# Antibody Fv variants against a phage gp6-like head-tail connector protein

Target, phage gp6-like head-tail connector protein: MMSVYEAVVARLATLGYTSTEADRVSLEYLIPKCELDILANINHRELPDGLFYTLVEMAAGQFLFNKKAAGDLEGFDFDSPVKSITEGDISVTFAGASDGSSSAESRFDALLDRMMHPPESTLARFRRLRW

Starting Fv, with heavy (HC) and light (LC) chains each numbered sequentially: VH: QVQLQESGAELVRPGASVKLSCKASGYTFTYYAMNWVKQRPGQGLEWIGNINPYTDKTNYNQKFKDKATLTVDKSSNTAYIQLSSPTSEDSAVYYCTRDSYIRAYWGQGTTLTVSA VL: DIQLTQSPALMSASPGEKVTMTCSASSSVFIMYWYQQKPRSSPKPWIYLISLLSSGVPARFSGSGSGTSYSLTISSMEAEDAATYYCQQSTPFTTTFGGGTKLELK

All structures and binding effects described here, however plausible, are computed predictions rather than measurements.

## 1. HC Ala104 to Thr

The candidate carrying HC Ala104 to Thr, in CDR-H3, ranks far higher than the starting design and becomes the incumbent. Neither side chain touches the target consistently, so direct contacts do not explain the gain. Elsewhere, HC Tyr101 gains contact with target Val4 and a hydrogen bond to target Glu28, and HC Tyr31 reaches target Tyr53, while LC Phe93 leaves target Tyr5. The β-branched threonine may act indirectly by adjusting the shape of the loop.

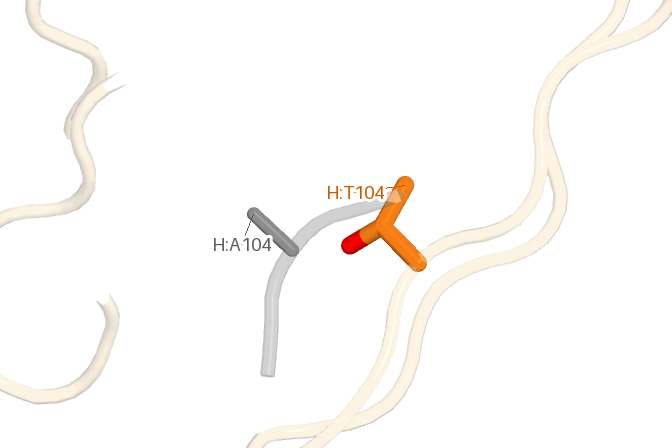
HC Ala104 to Thr, with the old side chain gray and the new one orange; target residues, blue in these close-ups, are too distant to appear here. The close-ups each come from a single predicted structure, whose polar contacts are dashed; the text follows the consensus of the predictions, so the two can differ.

## 2. LC Pro92 to Ala

Replacing LC Pro92 with Ala in CDR-L3 leaves predicted affinity about the same, and the incumbent stays. The proline rests against target Tyr5, Arg24 and Glu28. Alanine keeps only the packing with Tyr5, but its backbone hydrogen-bonds to Glu28, plausibly through the amide NH that proline lacks. LC Phe93 also returns to target Tyr5. These gains appear to offset the lost packing.

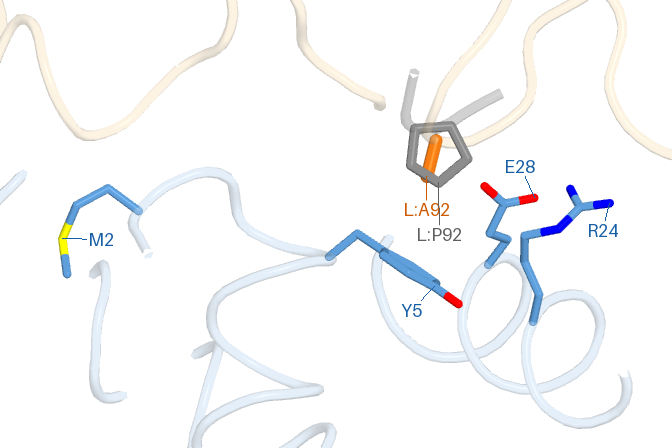
LC Pro92 to Ala, with target Met2, Tyr5, Arg24 and Glu28.

## 3. HC Ile102 to Val and LC Ser54 to Asp

Together, HC Ile102 to Val in CDR-H3 and LC Ser54 to Asp in CDR-L2 outperform the incumbent in silico, and both are carried forward. Valine, one carbon smaller, stays against target Glu35 and Leu36 but gives up target Pro32. LC position 54 has no persistent target contact before or after.

HC Asn52 gains contact with target Met2 and a hydrogen bond to target Ser3, and LC Leu49 meets target Leu36, while HC Tyr101 loses target Val4. The Fv may settle more closely against the target's N-terminal helix, but neither replacement can be credited individually.

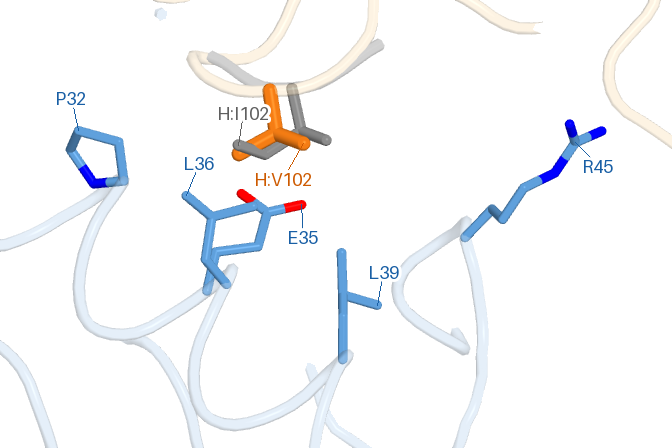
HC Ile102 to Val, with target Pro32, Glu35, Leu36, Leu39 and Arg45.

## 4. HC Ala33 to Asp

With HC Ala33 to Asp in CDR-H1, the candidate is far less likely to bind, by the model, and is set aside. The alanine lies against target Met2, and its backbone hydrogen-bonds to target Ser3. The variant has no reliably predicted binding arrangement. A carboxylate is probably costly here because it must shed water and fit beside a nonpolar methionine, in space previously filled by a methyl group.

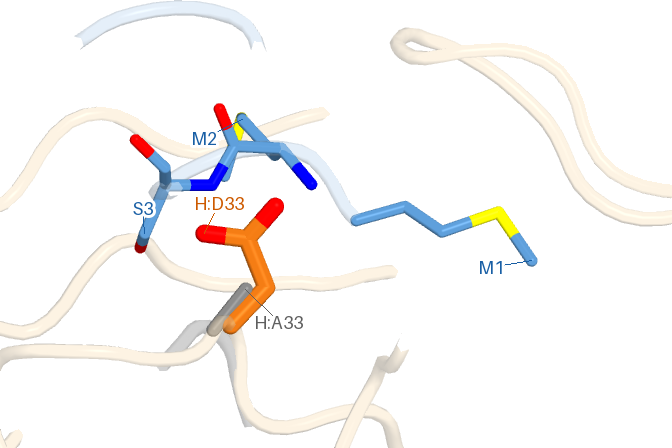
HC Ala33 to Asp, overlaid on the incumbent's pose, with target Met1, Met2 and Ser3.

## 5. HC Thr28 to Ile and HC Ala33 to Asp

Combining HC Thr28 to Ile with HC Ala33 to Asp, both in CDR-H1, gives a much lower predicted affinity, and neither is kept. In the incumbent, HC Thr28 hydrogen-bonds to target Asp49 through both backbone and side chain, and isoleucine lacks the hydroxyl for the latter. The candidate cannot be placed on the target with confidence. Since the aspartate alone causes a large drop, this pairing says little about the isoleucine.

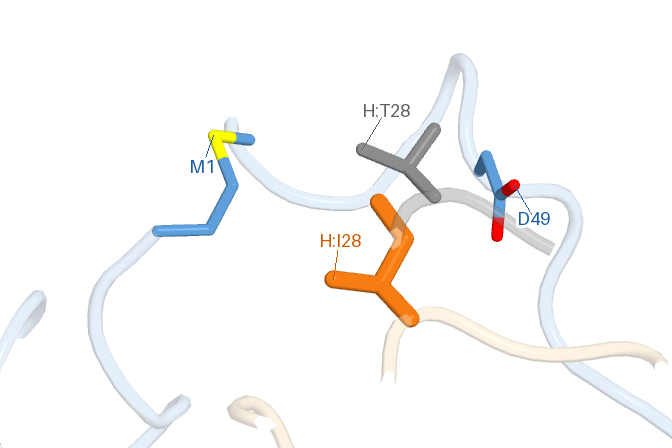
HC Thr28 to Ile, with target Met1 and Asp49.

## 6. LC Ser55 to Arg

LC Ser55 to Arg, in CDR-L2, is predicted to destabilize the complex greatly, so the incumbent stands. The serine hydrogen-bonds to target Arg45, whereas the replacement puts a positive charge beside that positively charged residue. The Fv shifts: HC Ala33 and HC Asn50 lose target Met2, and the backbone bond from HC Ala33 to target Ser3 breaks. Repulsion and added bulk may thus disturb contacts well beyond the replaced residue.

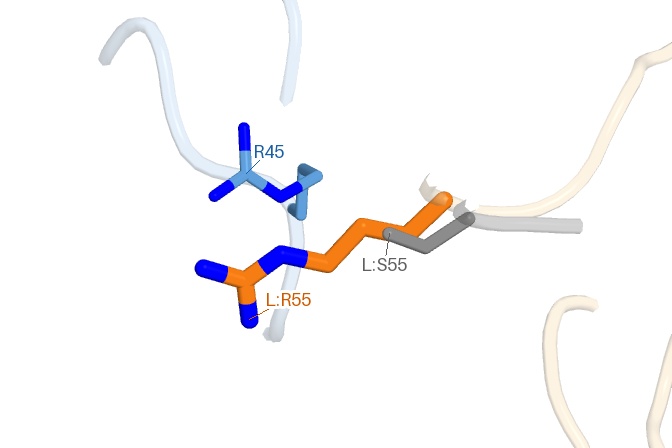
LC Ser55 to Arg, with target Arg45.

## 7. LC Ser90 to Ala

The candidate with LC Ser90 to Ala in CDR-L3 underperforms heavily in silico and is not retained. The serine sits against target Met1, and the variant's placement is uncertain. That contact alone hardly explains so large an effect from removing a hydroxyl. The group may help organize the loop or its surroundings within the Fv.

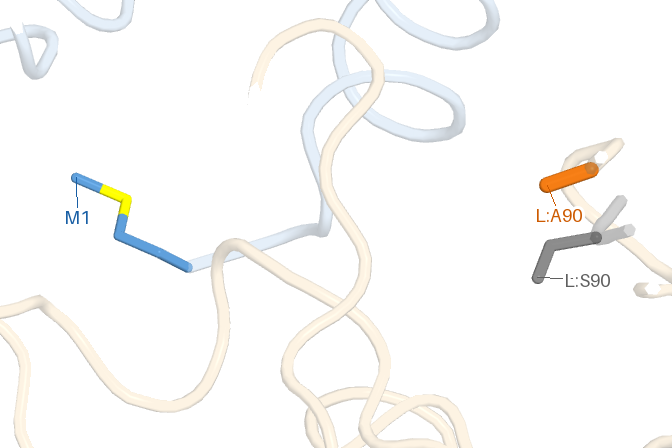
LC Ser90 to Ala, with target Met1.

## 8. LC Leu49 to Tyr and LC Ser90 to Arg

LC Leu49 to Tyr in CDR-L2, paired with LC Ser90 to Arg in CDR-L3, ranks far below the incumbent, which remains. Tyrosine preserves the leucine's contacts with target Pro32 and Leu36. Arginine loses the serine's contact with target Met1 and only grazes target Glu28. Although HC Tyr101 gains target Val4 and Tyr5, HC Ala33 and HC Asn50 leave target Met2, and the HC Ala33 backbone bond to target Ser3 disappears.

Taken with the alanine result, this suggests that LC position 90 may need a side chain both small and polar. A cost from the tyrosine cannot be excluded.

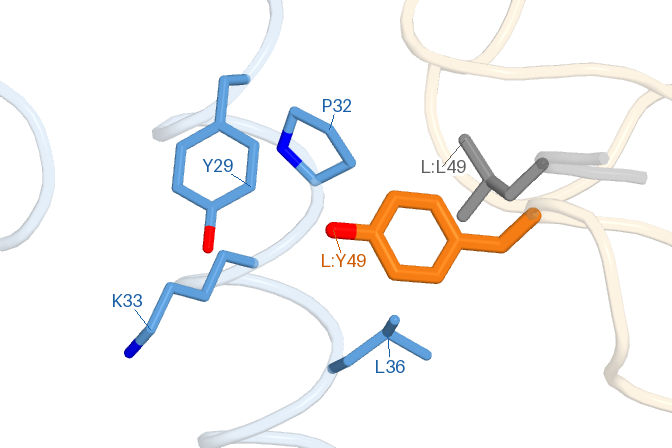
LC Leu49 to Tyr, with target Tyr29, Pro32, Lys33 and Leu36.

## 9. HC Thr28 to Ile

Predicted affinity is far lower with HC Thr28 to Ile alone, and the replacement is dropped. No dependable model of the complex emerges. Isoleucine keeps threonine's β-branching but exchanges the hydroxyl for an ethyl group, presenting hydrocarbon to the carboxylate of target Asp49. Losing the side-chain hydrogen bond to this loop residue is the likely cause.

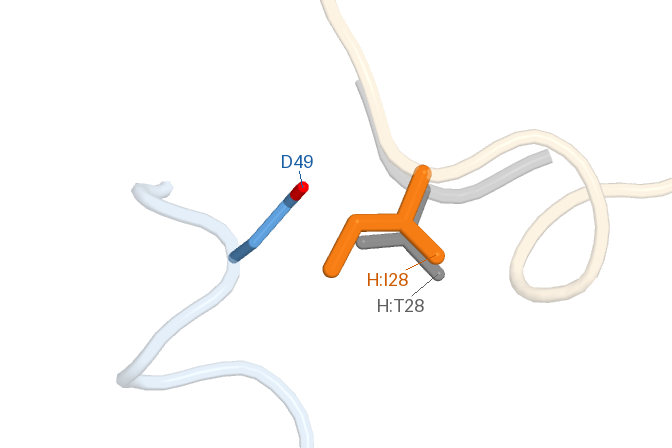
HC Thr28 to Ile, overlaid on the incumbent's pose, with target Asp49.

## 10. HC Asn52 to Leu

HC Asn52 to Leu, in CDR-H2, makes the Fv much less likely to bind, by the model, and the incumbent is unchanged. The asparagine nestles against target Met2 and Ser3 and hydrogen-bonds to target Ser3 and Glu6. With leucine, the binding geometry is unresolved. The two side chains are similar in shape, which suggests that this end of the target helix needs the amide's hydrogen bonding.

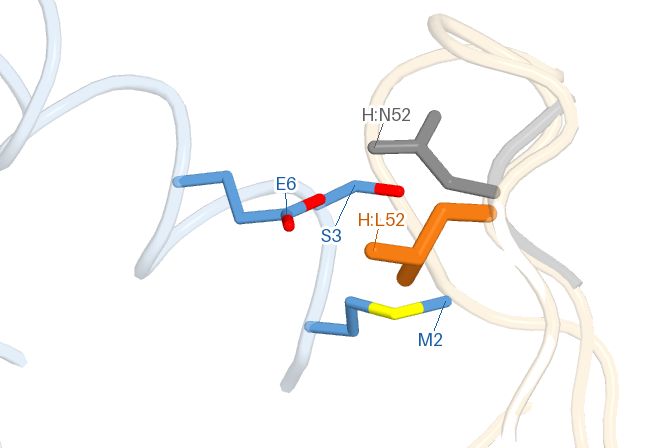
HC Asn52 to Leu, overlaid on the incumbent's pose, with target Met2, Ser3 and Glu6.

## 11. HC Tyr101 to Arg

The CDR-H3 replacement HC Tyr101 to Arg is predicted to destabilize the complex severely and is discarded. The tyrosine contacts target Met1, Glu28, Ile31 and Pro32 and hydrogen-bonds to Glu28. Arginine could in principle pair with that glutamate, yet the candidate finds no convincing position on the target. A flexible, charged chain is probably a poor substitute for a flat ring among these largely nonpolar neighbors.

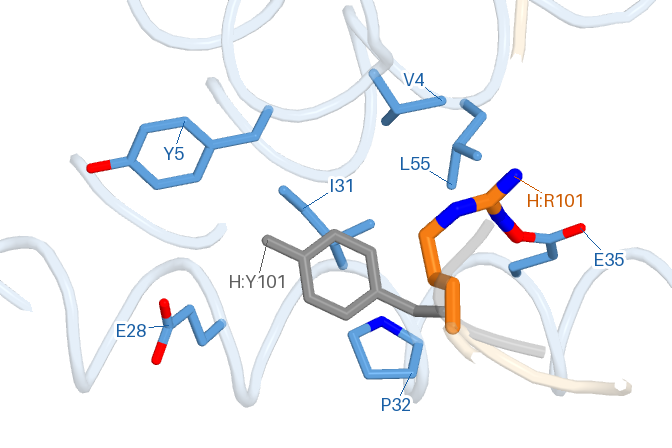
HC Tyr101 to Arg, with target residues including Val4, Glu28, Ile31, Pro32 and Glu35.

## 12. HC Thr28 to Ile and HC Tyr31 to Phe

A candidate bearing HC Thr28 to Ile and HC Tyr31 to Phe, both in CDR-H1, ranks much lower and is not adopted. Its docking is unreliable. In the incumbent, HC Tyr31 leans on target Asp49, Phe52 and Tyr53, packing that phenylalanine might be expected to preserve. The isoleucine, which cannot supply threonine's side-chain bond to target Asp49, is enough for a large drop by itself, so the phenylalanine's effect is unknown.

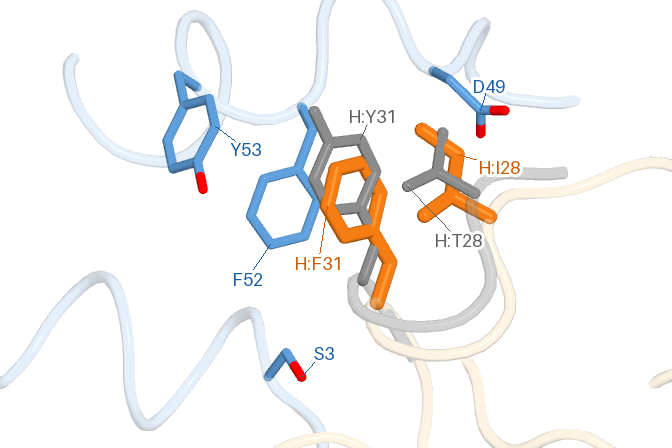
HC Tyr31 to Phe and HC Thr28 to Ile, with target Ser3, Asp49, Phe52 and Tyr53.

## 13. HC Tyr27 to Asn

With HC Tyr27 to Asn in CDR-H1, the Fv underperforms by a wide margin in silico, leaving the incumbent in place. The tyrosine only brushes target Asp49, so its contacts do not explain why the variant lacks a well-defined complex. An aromatic residue here commonly supports the fold of CDR-H1, and removing it may displace HC Thr28 and HC Tyr31.

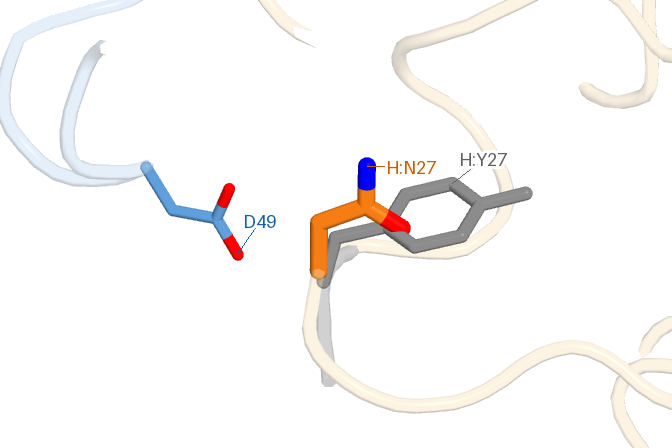
HC Tyr27 to Asn, overlaid on the incumbent's pose, with target Asp49.

## 14. HC Asp99 to Asn and HC Ser100 to Tyr

The adjacent CDR-H3 replacements HC Asp99 to Asn and HC Ser100 to Tyr lower predicted affinity sharply and are not carried forward. HC Asp99 hydrogen-bonds to the backbone of target Met1 through both its own backbone and its side chain. HC Ser100 makes only glancing contact with target Met1 and Glu35. The variant's orientation on the target is unclear. Neutralizing the aspartate may weaken its hold on the N-terminus, or the tyrosine may crowd the site; the two effects cannot be separated.

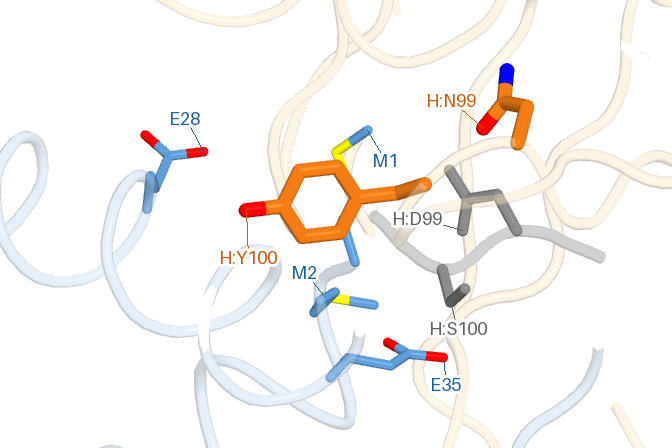
HC Ser100 to Tyr and HC Asp99 to Asn, overlaid on the incumbent's pose, with target Met1, Met2, Glu28 and Glu35.

## 15. LC Ile31 to Asn and LC Pro92 to Ala

The candidate with LC Ile31 to Asn in CDR-L1 and LC Pro92 to Ala in CDR-L3 ranks about level with the incumbent, which is retained. LC position 31 stays peripheral: isoleucine skims target Glu28, and asparagine skims target Glu28 and Pro32. The proline here contacts target Met2, Tyr5 and Glu28. Alanine again keeps Tyr5 and forms a backbone hydrogen bond to Glu28, while LC Phe93 gains target Arg24. Both positions appear to tolerate these changes.

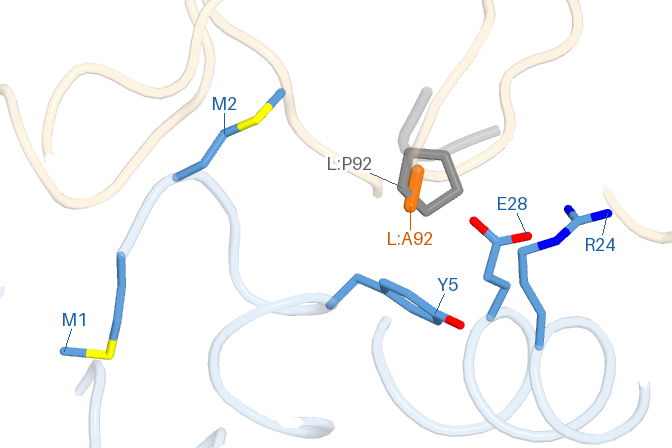
LC Pro92 to Ala, with target Met1, Met2, Tyr5, Arg24 and Glu28.

## 16. HC Tyr31 to Phe and LC Phe30 to Tyr

Given HC Tyr31 to Phe in CDR-H1 and LC Phe30 to Tyr in CDR-L1, the candidate is far less likely to bind, by the model, and is passed over. In the incumbent, HC Tyr31 meets target Asp49, Phe52 and Tyr53, and LC Phe30 lies against target Val25 and Tyr29. One ring loses a hydroxyl and the other gains one, and no trustworthy complex results. The added hydroxyl may suit its nonpolar patch poorly, or the removed one may matter more than its contacts suggest. Neither replacement is tested alone.

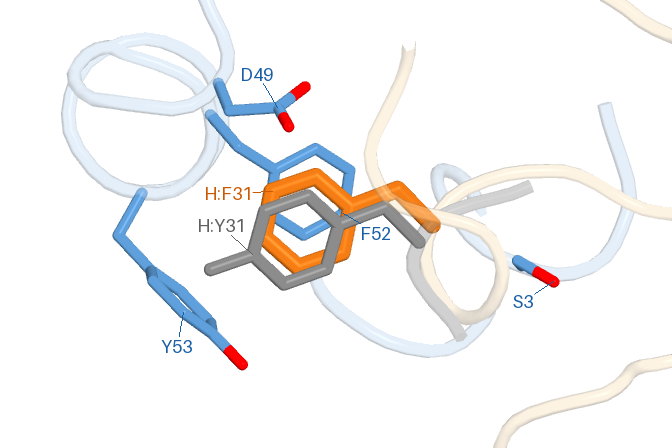
HC Tyr31 to Phe, overlaid on the incumbent's pose, with target Ser3, Asp49, Phe52 and Tyr53.

## Resulting design and target preferences

The best design is candidate 3, which carries HC Ala104 to Thr, HC Ile102 to Val and LC Ser54 to Asp. It ranks far higher than the starting Fv, and its interface is predicted with confidence.

Final sequence: VH: QVQLQESGAELVRPGASVKLSCKASGYTFTYYAMNWVKQRPGQGLEWIGNINPYTDKTNYNQKFKDKATLTVDKSSNTAYIQLSSPTSEDSAVYYCTRDSYVRTYWGQGTTLTVSA VL: DIQLTQSPALMSASPGEKVTMTCSASSSVFIMYWYQQKPRSSPKPWIYLISLLDSGVPARFSGSGSGTSYSLTISSMEAEDAATYYCQQSTPFTTTFGGGTKLELK

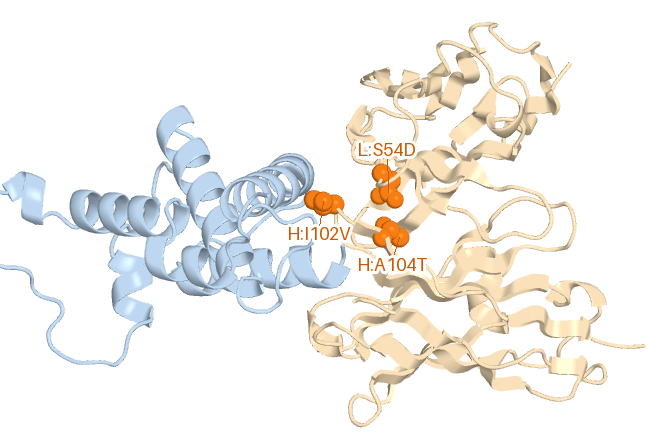
The whole final complex, with the target pale blue, the Fv pale orange and side chains that differ from the start shown as orange spheres.

The predictions favor a close fit around the target's N-terminus, with small residues at HC Ala33 and LC Ser90 and hydrogen bonding from HC Asn52 and HC Asp99. HC Lys57 adds a salt bridge to target Glu6. On the target's loop, they favor hydroxyl-bearing partners: HC Thr28 for Asp49, LC Ser55 for Arg45 and HC Tyr105 for Glu46.

Along the target's helices, the modelled interface uses aromatic and aliphatic side chains. HC Tyr101 covers target Glu28, Ile31 and Pro32, HC Tyr31 meets target Phe52 and Tyr53, and LC Phe30 meets target Val25 and Tyr29. HC Val102, LC Leu49 and LC Leu52 gather around target Leu36. Positions with little or no target contact also count, with Thr favored over Ala at HC 104 and Tyr over Asn at HC 27, whereas LC 31 and LC 92 allow some variation.

The predictions argue against placing charge in the closely packed sites at HC 33 and HC 101, or arginine at LC 55 beside target Arg45. They likewise disfavor exchanging the polar groups at HC 28, HC 52 and LC 90 for hydrocarbon.